Biochemist: The target is a DUF2442 domain-containing protein from a Chitinophagaceae bacterium.

Target sequence: MQIQFIRAVQFSLLIKLDGRLREFNFRKIRNSEVETFSVNVCNERGDRIFFDMKKLDSSWDFTPSNLPGWIEQNKKVIRQAVEDELPNW

Starting minibinder: MIEEEYDRRQNYYYRAVFYFFRGGYDRDDLLRAQRLMRRWYNYVVPLLRRALEEEGEELDEEEEEDIRLLLRYANRQYRRYSNMIADLLAQQ

Structural biologist: All the structures and binding outcomes here are computational estimates, and none has been measured.

Biochemist: What do the binder mutations F18Y and Y25R do?

Structural biologist: Predicted affinity is about the same, so the parent sequence stays. In helix 1, the new tyrosine keeps phenylalanine's contacts with target R45 and G46, trading E44 for C42. Loop position 25 makes no lasting contact with either side chain.

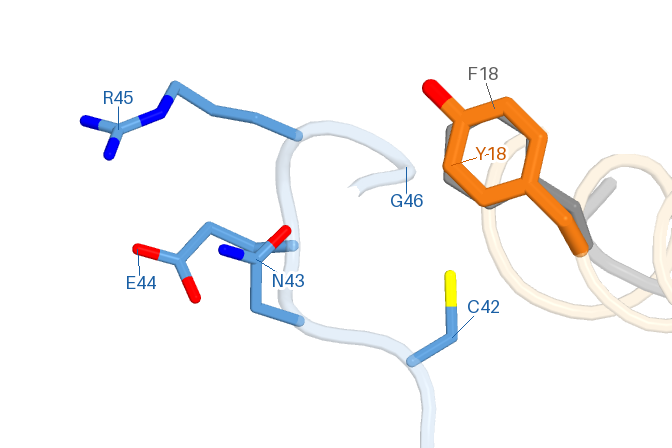
F18Y beside target C42, E44, R45 and G46, with the old side chain gray, the new one orange and target residues blue. Dashes in these pictures mark polar contacts in a single prediction; the text follows the consensus of the predictions, so the two can differ.

Biochemist: What about Y73L, in helix 3?

Structural biologist: Computed binding goes down sharply, and the variant is dropped. The tyrosine rests against target Q10 and F11 and hydrogen-bonds to S12. Leucine has neither ring nor hydroxyl, which may explain why the binder can no longer be placed reliably.

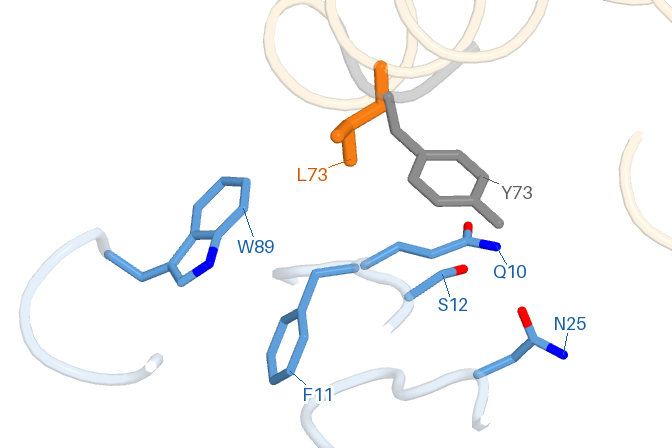
Y73L laid onto the parent's pose, near target Q10, F11 and S12.

Biochemist: And Y73M together with D7F?

Structural biologist: This pair is predicted to diminish binding greatly, leaving the pose uncertain. Methionine cannot reproduce the tyrosine's hydrogen bond, and phenylalanine in helix 1 removes the charge behind D7's salt bridges to target R7 and R27. Either loss could contribute.

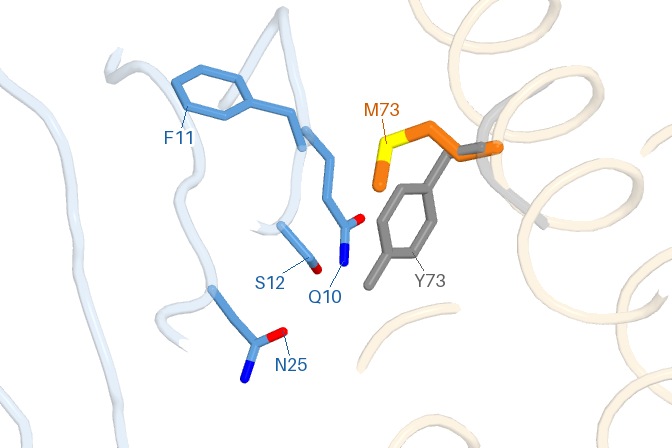
Y73M laid onto the parent's pose, near target Q10, F11 and S12.

Biochemist: How does L59I with Q77E fare?

Structural biologist: Predicted affinity is higher, and this becomes the parent sequence. Loop residue 59 still touches target I3. In helix 3, Q77 only grazes target S12 and E23, and its replacement puts a negative charge near E23, normally unfavorable. Binder Y73 gains contact with target W89, and R80 with target L14, but the contacts do not clearly explain the improvement.

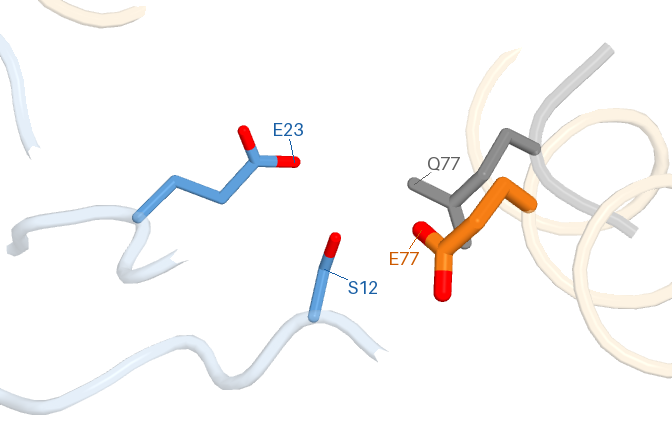
Q77E near target S12 and E23.

Biochemist: What happens with R22F, in a binder loop?

Structural biologist: Computed binding goes down, so the arginine stays. It hardly reaches target E44, whereas phenylalanine lies against N43 and E44. Perhaps an oily ring suits that polar, acidic patch less well than a positive charge, despite the extra contact.

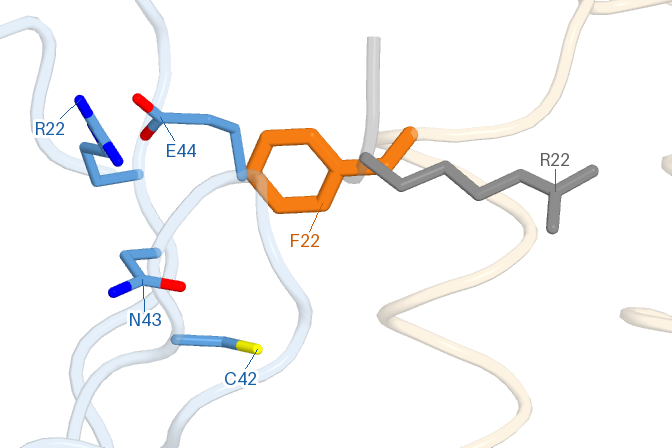
R22F beside target N43 and E44.

Biochemist: Suppose we combine F21L and E55H.

Structural biologist: Predicted binding is essentially unchanged, and neither is kept. Leucine in helix 1 preserves the ring's hydrophobic contacts with target L14 and L21 but loses E23. Histidine at loop position 55 gives up the glutamate's contact with target I3.

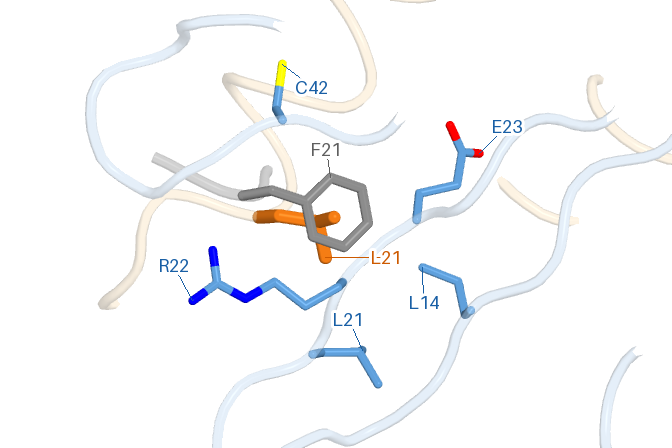
F21L near target L14, L21 and E23.

Biochemist: What about M1S, I2L and Y13K together?

Structural biologist: They are predicted to boost binding, and all three enter the parent sequence. In helix 1, lysine replaces tyrosine's hydrogen bond and packing against target E23 with a salt bridge, and also hydrogen-bonds to target S12. Binder L2 reaches target F5 as well as I3, while the terminal serine just brushes target Q2. Charge pairing is a plausible reason, though the mutations share the credit.

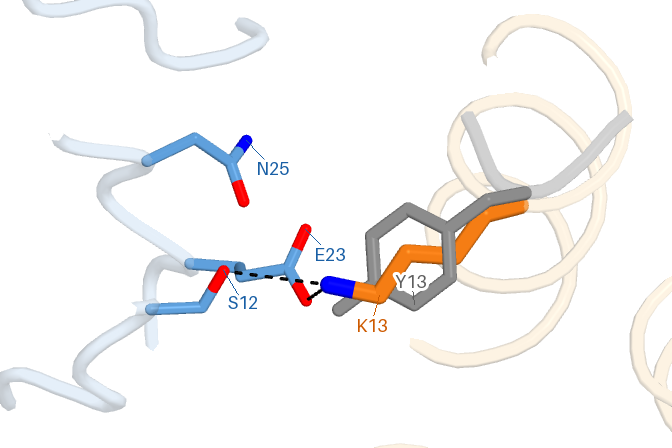
Y13K near target S12 and E23.

Biochemist: And E63Y with Y73R, both in helix 3?

Structural biologist: Predicted affinity is far lower, and no dependable pose emerges. In the parent, E63 touches target I3, and Y73 lies across target Q10 and F11. Arginine can donate hydrogen bonds but may be a poor stand-in for that ring; E63Y's share is unknown.

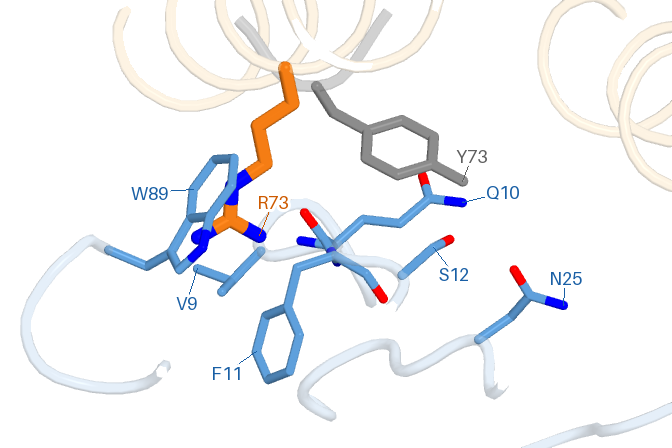
Y73R laid onto the parent's pose, near target Q10, F11 and S12.

Biochemist: What does R72N do in the same helix?

Structural biologist: It is predicted to diminish binding, so R72 stays. The arginine lies along target W89 and hydrogen-bonds to the backbone of N88. Asparagine keeps neither contact, probably because it is too short.

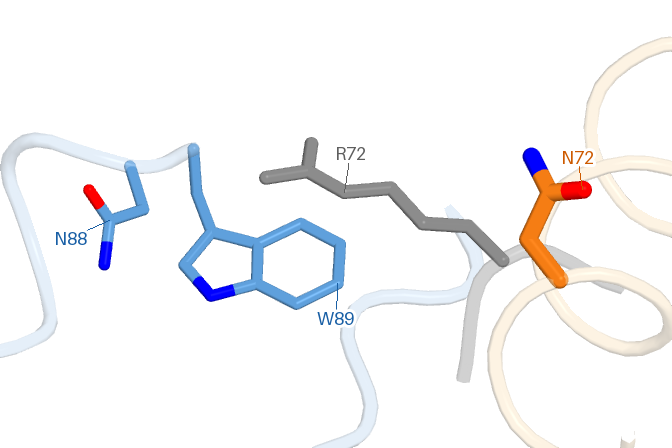
R72N near target N88 and W89.

Biochemist: How about F21I, R72F and Y81F?

Structural biologist: Computed binding goes down steeply, with no trustworthy placement of the binder. The phenylalanines cannot make R72's hydrogen bond to target N88 or, further along helix 3, Y81's to target E23. Isoleucine also changes the shape offered to target L14 and L21. These effects cannot be separated.

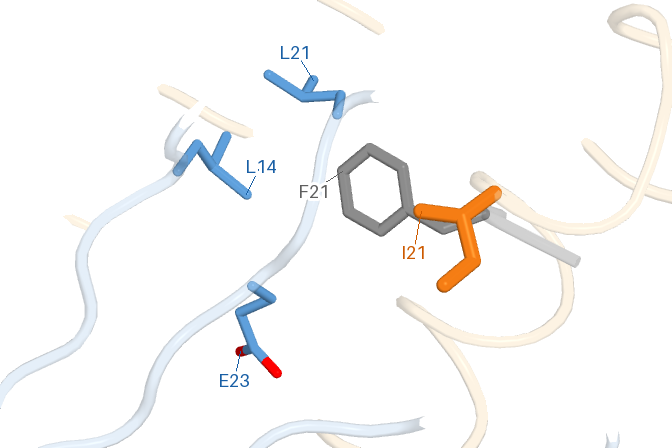
F21I near target L14, L21 and E23.

Biochemist: And E3L with F21W, both in helix 1?

Structural biologist: Predicted affinity is much lower, and the binder shifts. Leucine loses E3's salt bridges to target R7 and R27 and its hydrogen bonds to the backbone of I6 and R7. Residue 21 leaves target L14 and L21, making a backbone hydrogen bond with target R20 instead. Lost charge and added bulk could both matter.

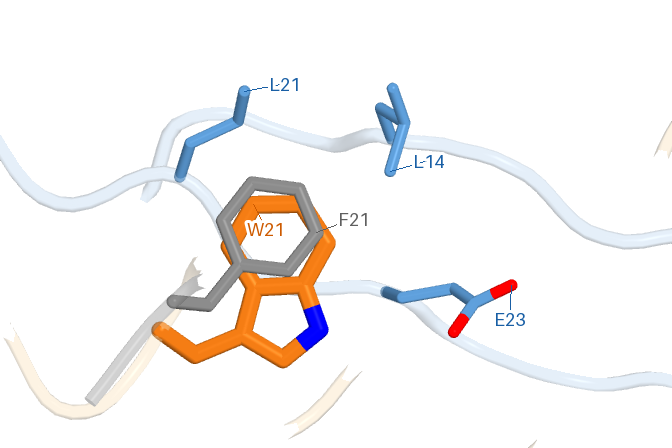
F21W near target L14, L21 and E23.

Biochemist: What does Y73L do in the current parent sequence?

Structural biologist: Again computed binding goes down sharply, and the pose is unresolved. The mutations gathered since do not seem to compensate for losing the tyrosine's contacts with target Q10, F11 and S12.

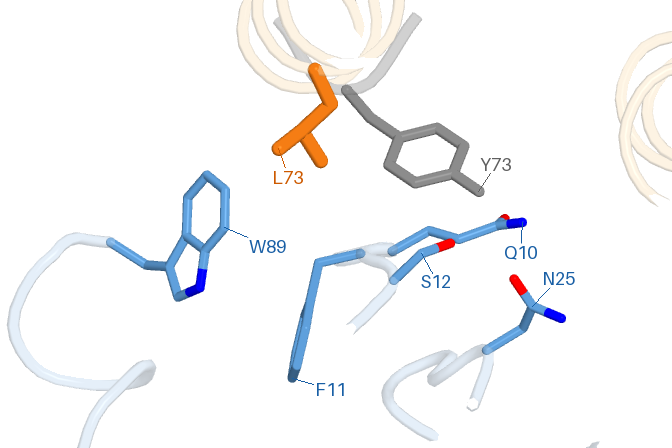
Y73L near target Q10, F11 and S12.

Biochemist: What if F21L is paired with E77N?

Structural biologist: Predicted affinity holds about level, so the parent stands. The leucine touches target L21 but not L14. Asparagine removes the like charge near target E23 and only skims it and S12, with no net benefit for the pair.

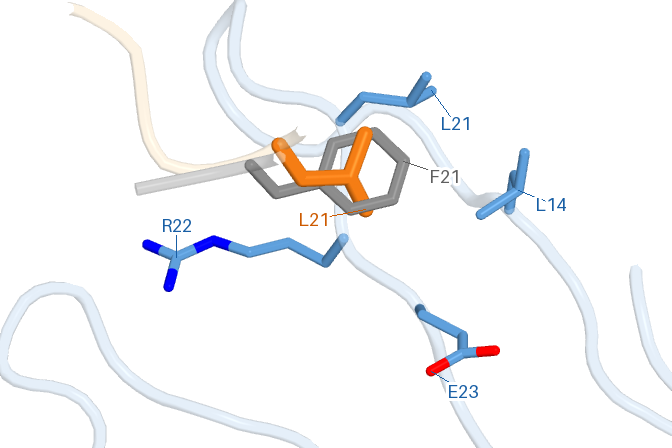
F21L near target L14, L21 and E23.

Biochemist: And Y14Q with E77T?

Structural biologist: Computed binding goes down, and both are discarded. In helix 1, Y14 lies against target N25 and R48 and hydrogen-bonds to N40; glutamine retains only R48. Threonine makes no lasting contact. The missing tyrosine is a plausible cause, but it is not changed alone.

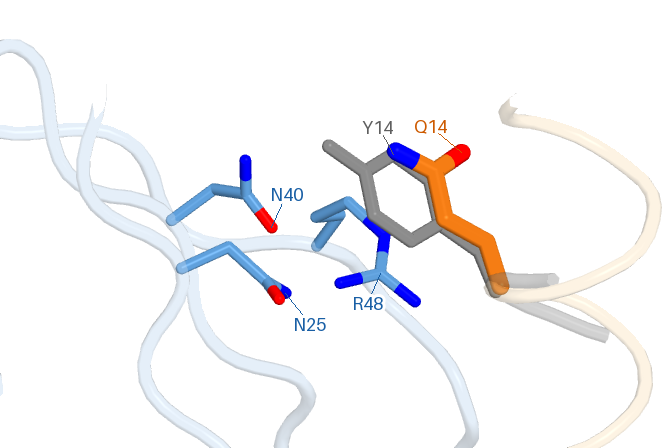
Y14Q near target N25, N40 and R48.

Biochemist: How does K13Y with I59F turn out?

Structural biologist: Predicted affinity is lower, so the parent is retained. Tyrosine hydrogen-bonds to target S12 and E23 but cannot form lysine's salt bridge, and F59 loses isoleucine's contact with target I3. This fits a preference for lysine at 13 without proving it.

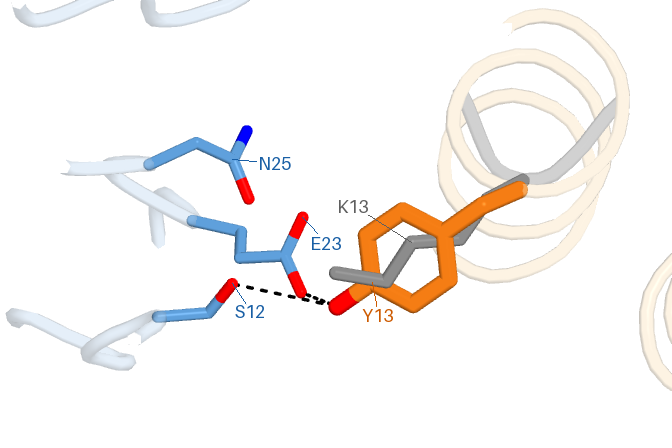
K13Y near target S12 and E23.

Biochemist: What about V17L, E62Q and R72Y?

Structural biologist: They are predicted to diminish binding substantially, and the pose moves. Residue 17, in helix 1, still touches target E23. In helix 3, glutamine stays against target R30 without the salt bridge. Tyrosine at 72 loses the hydrogen bond to target N88 and the contact with W89, barely reaching E85 and N88. Either loss might unsettle that helix.

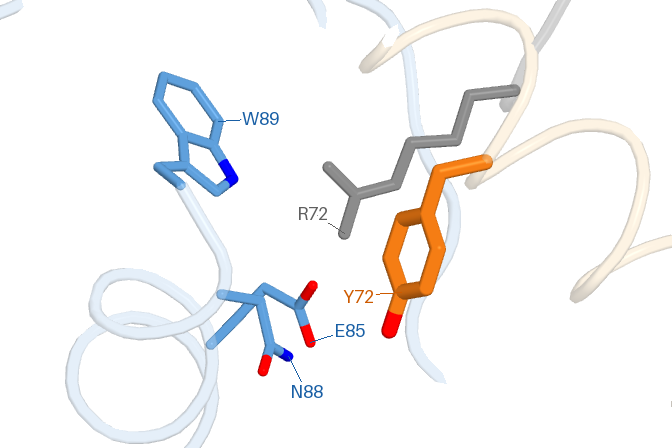
R72Y near target E85, N88 and W89.

Biochemist: And F21L by itself?

Structural biologist: Computed binding goes up, making this the parent sequence. Leucine keeps target L14 and L21 and adds R22, while binder Y81 takes over from R80 against target L14. The smaller side chain may fit this hydrophobic patch better. Its earlier partner mutations may have masked the benefit, though the variant with E55H also had a different parent.

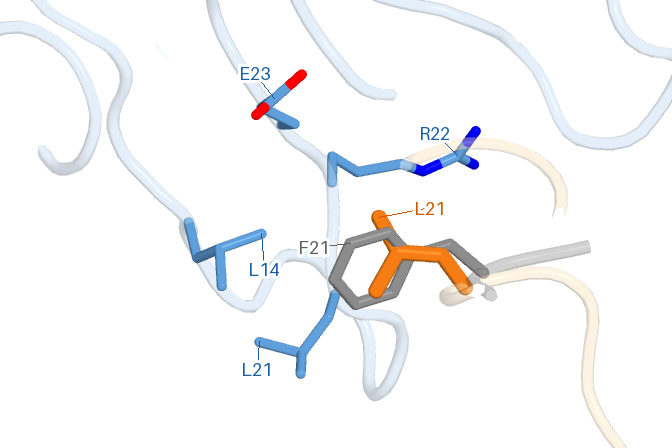
F21L near target L14, L21 and R22.

Biochemist: What do K13Q, L70E and R72K do?

Structural biologist: Predicted affinity is far lower, with the binder displaced. Glutamine loses the salt bridge to target E23 and the hydrogen bond to S12. In helix 3, residue 70 leaves target F5 and A8, instead touching V9 and hydrogen-bonding to its backbone. Lysine at 72 preserves the contacts with target N88 and W89, so the other two mutations are likelier causes.

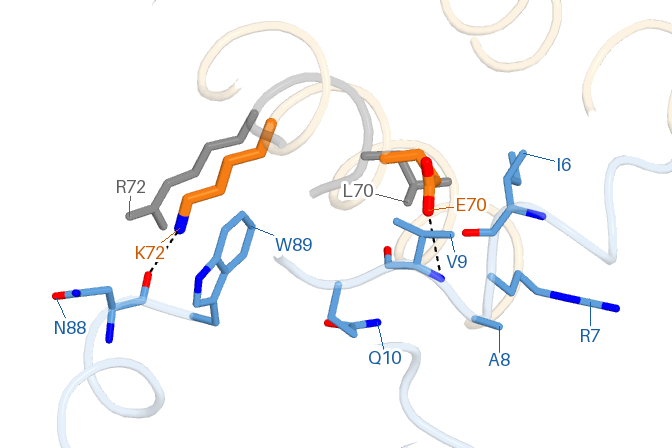
L70E and R72K near target A8, V9, N88 and W89.

Biochemist: And E63I with Y81G?

Structural biologist: Computed binding hardly moves, and the parent stays. Isoleucine extends the contact at 63 from target I3 to F5 and I6, while glycine gives up Y81's contact with target L14 and hydrogen bond to E23. A gain and a loss may be canceling.

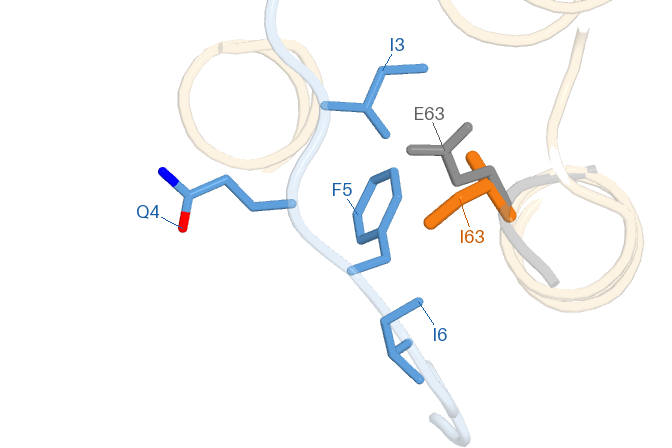
E63I near target I3, F5 and I6.

Biochemist: Which design comes out best overall?

Structural biologist: The one carrying M1S, I2L, Y13K, F21L, L59I and Q77E. Its predicted affinity is far higher than the starting design's, and its interface is modeled with confidence.

Final sequence: SLEEEYDRRQNYKYRAVFYFLRGGYDRDDLLRAQRLMRRWYNYVVPLLRRALEEEGEEIDEEEEEDIRLLLRYANREYRRYSNMIADLLAQQ

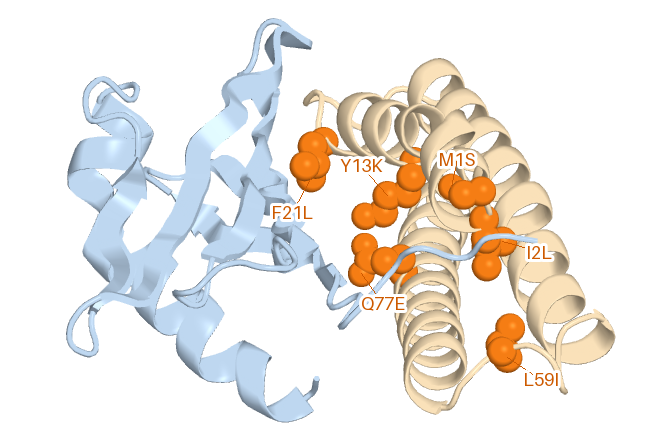
The whole final complex, with the target pale blue, the binder pale orange and side chains that differ from the start shown as orange spheres.

Biochemist: So what does this target want from a binder?

Structural biologist: The predictions favor helices 1 and 3 lying against the target's strands and N-terminal loop. The clearest preferences come from single mutations: tyrosine at binder position 73 against target Q10, F11 and S12; a long, positive side chain at 72 reaching target N88 and W89; and leucine at 21 against target L14 and L21.

Combined mutations suggest, less firmly, lysine at binder position 13 for target E23 and tyrosine at 14 for target N25, N40 and R48. They also point to aliphatic side chains at 2, 59 and 70 around target I3, F5 and A8, and acidic ones at 3, 7 and 62 facing the arginines among target R7, R27 and R30.

The predictions argue against replacing binder Y73, shortening R72 to asparagine, or putting phenylalanine at 22. They also counsel caution about a charge at binder position 70, tryptophan at 21, or removing salt bridges.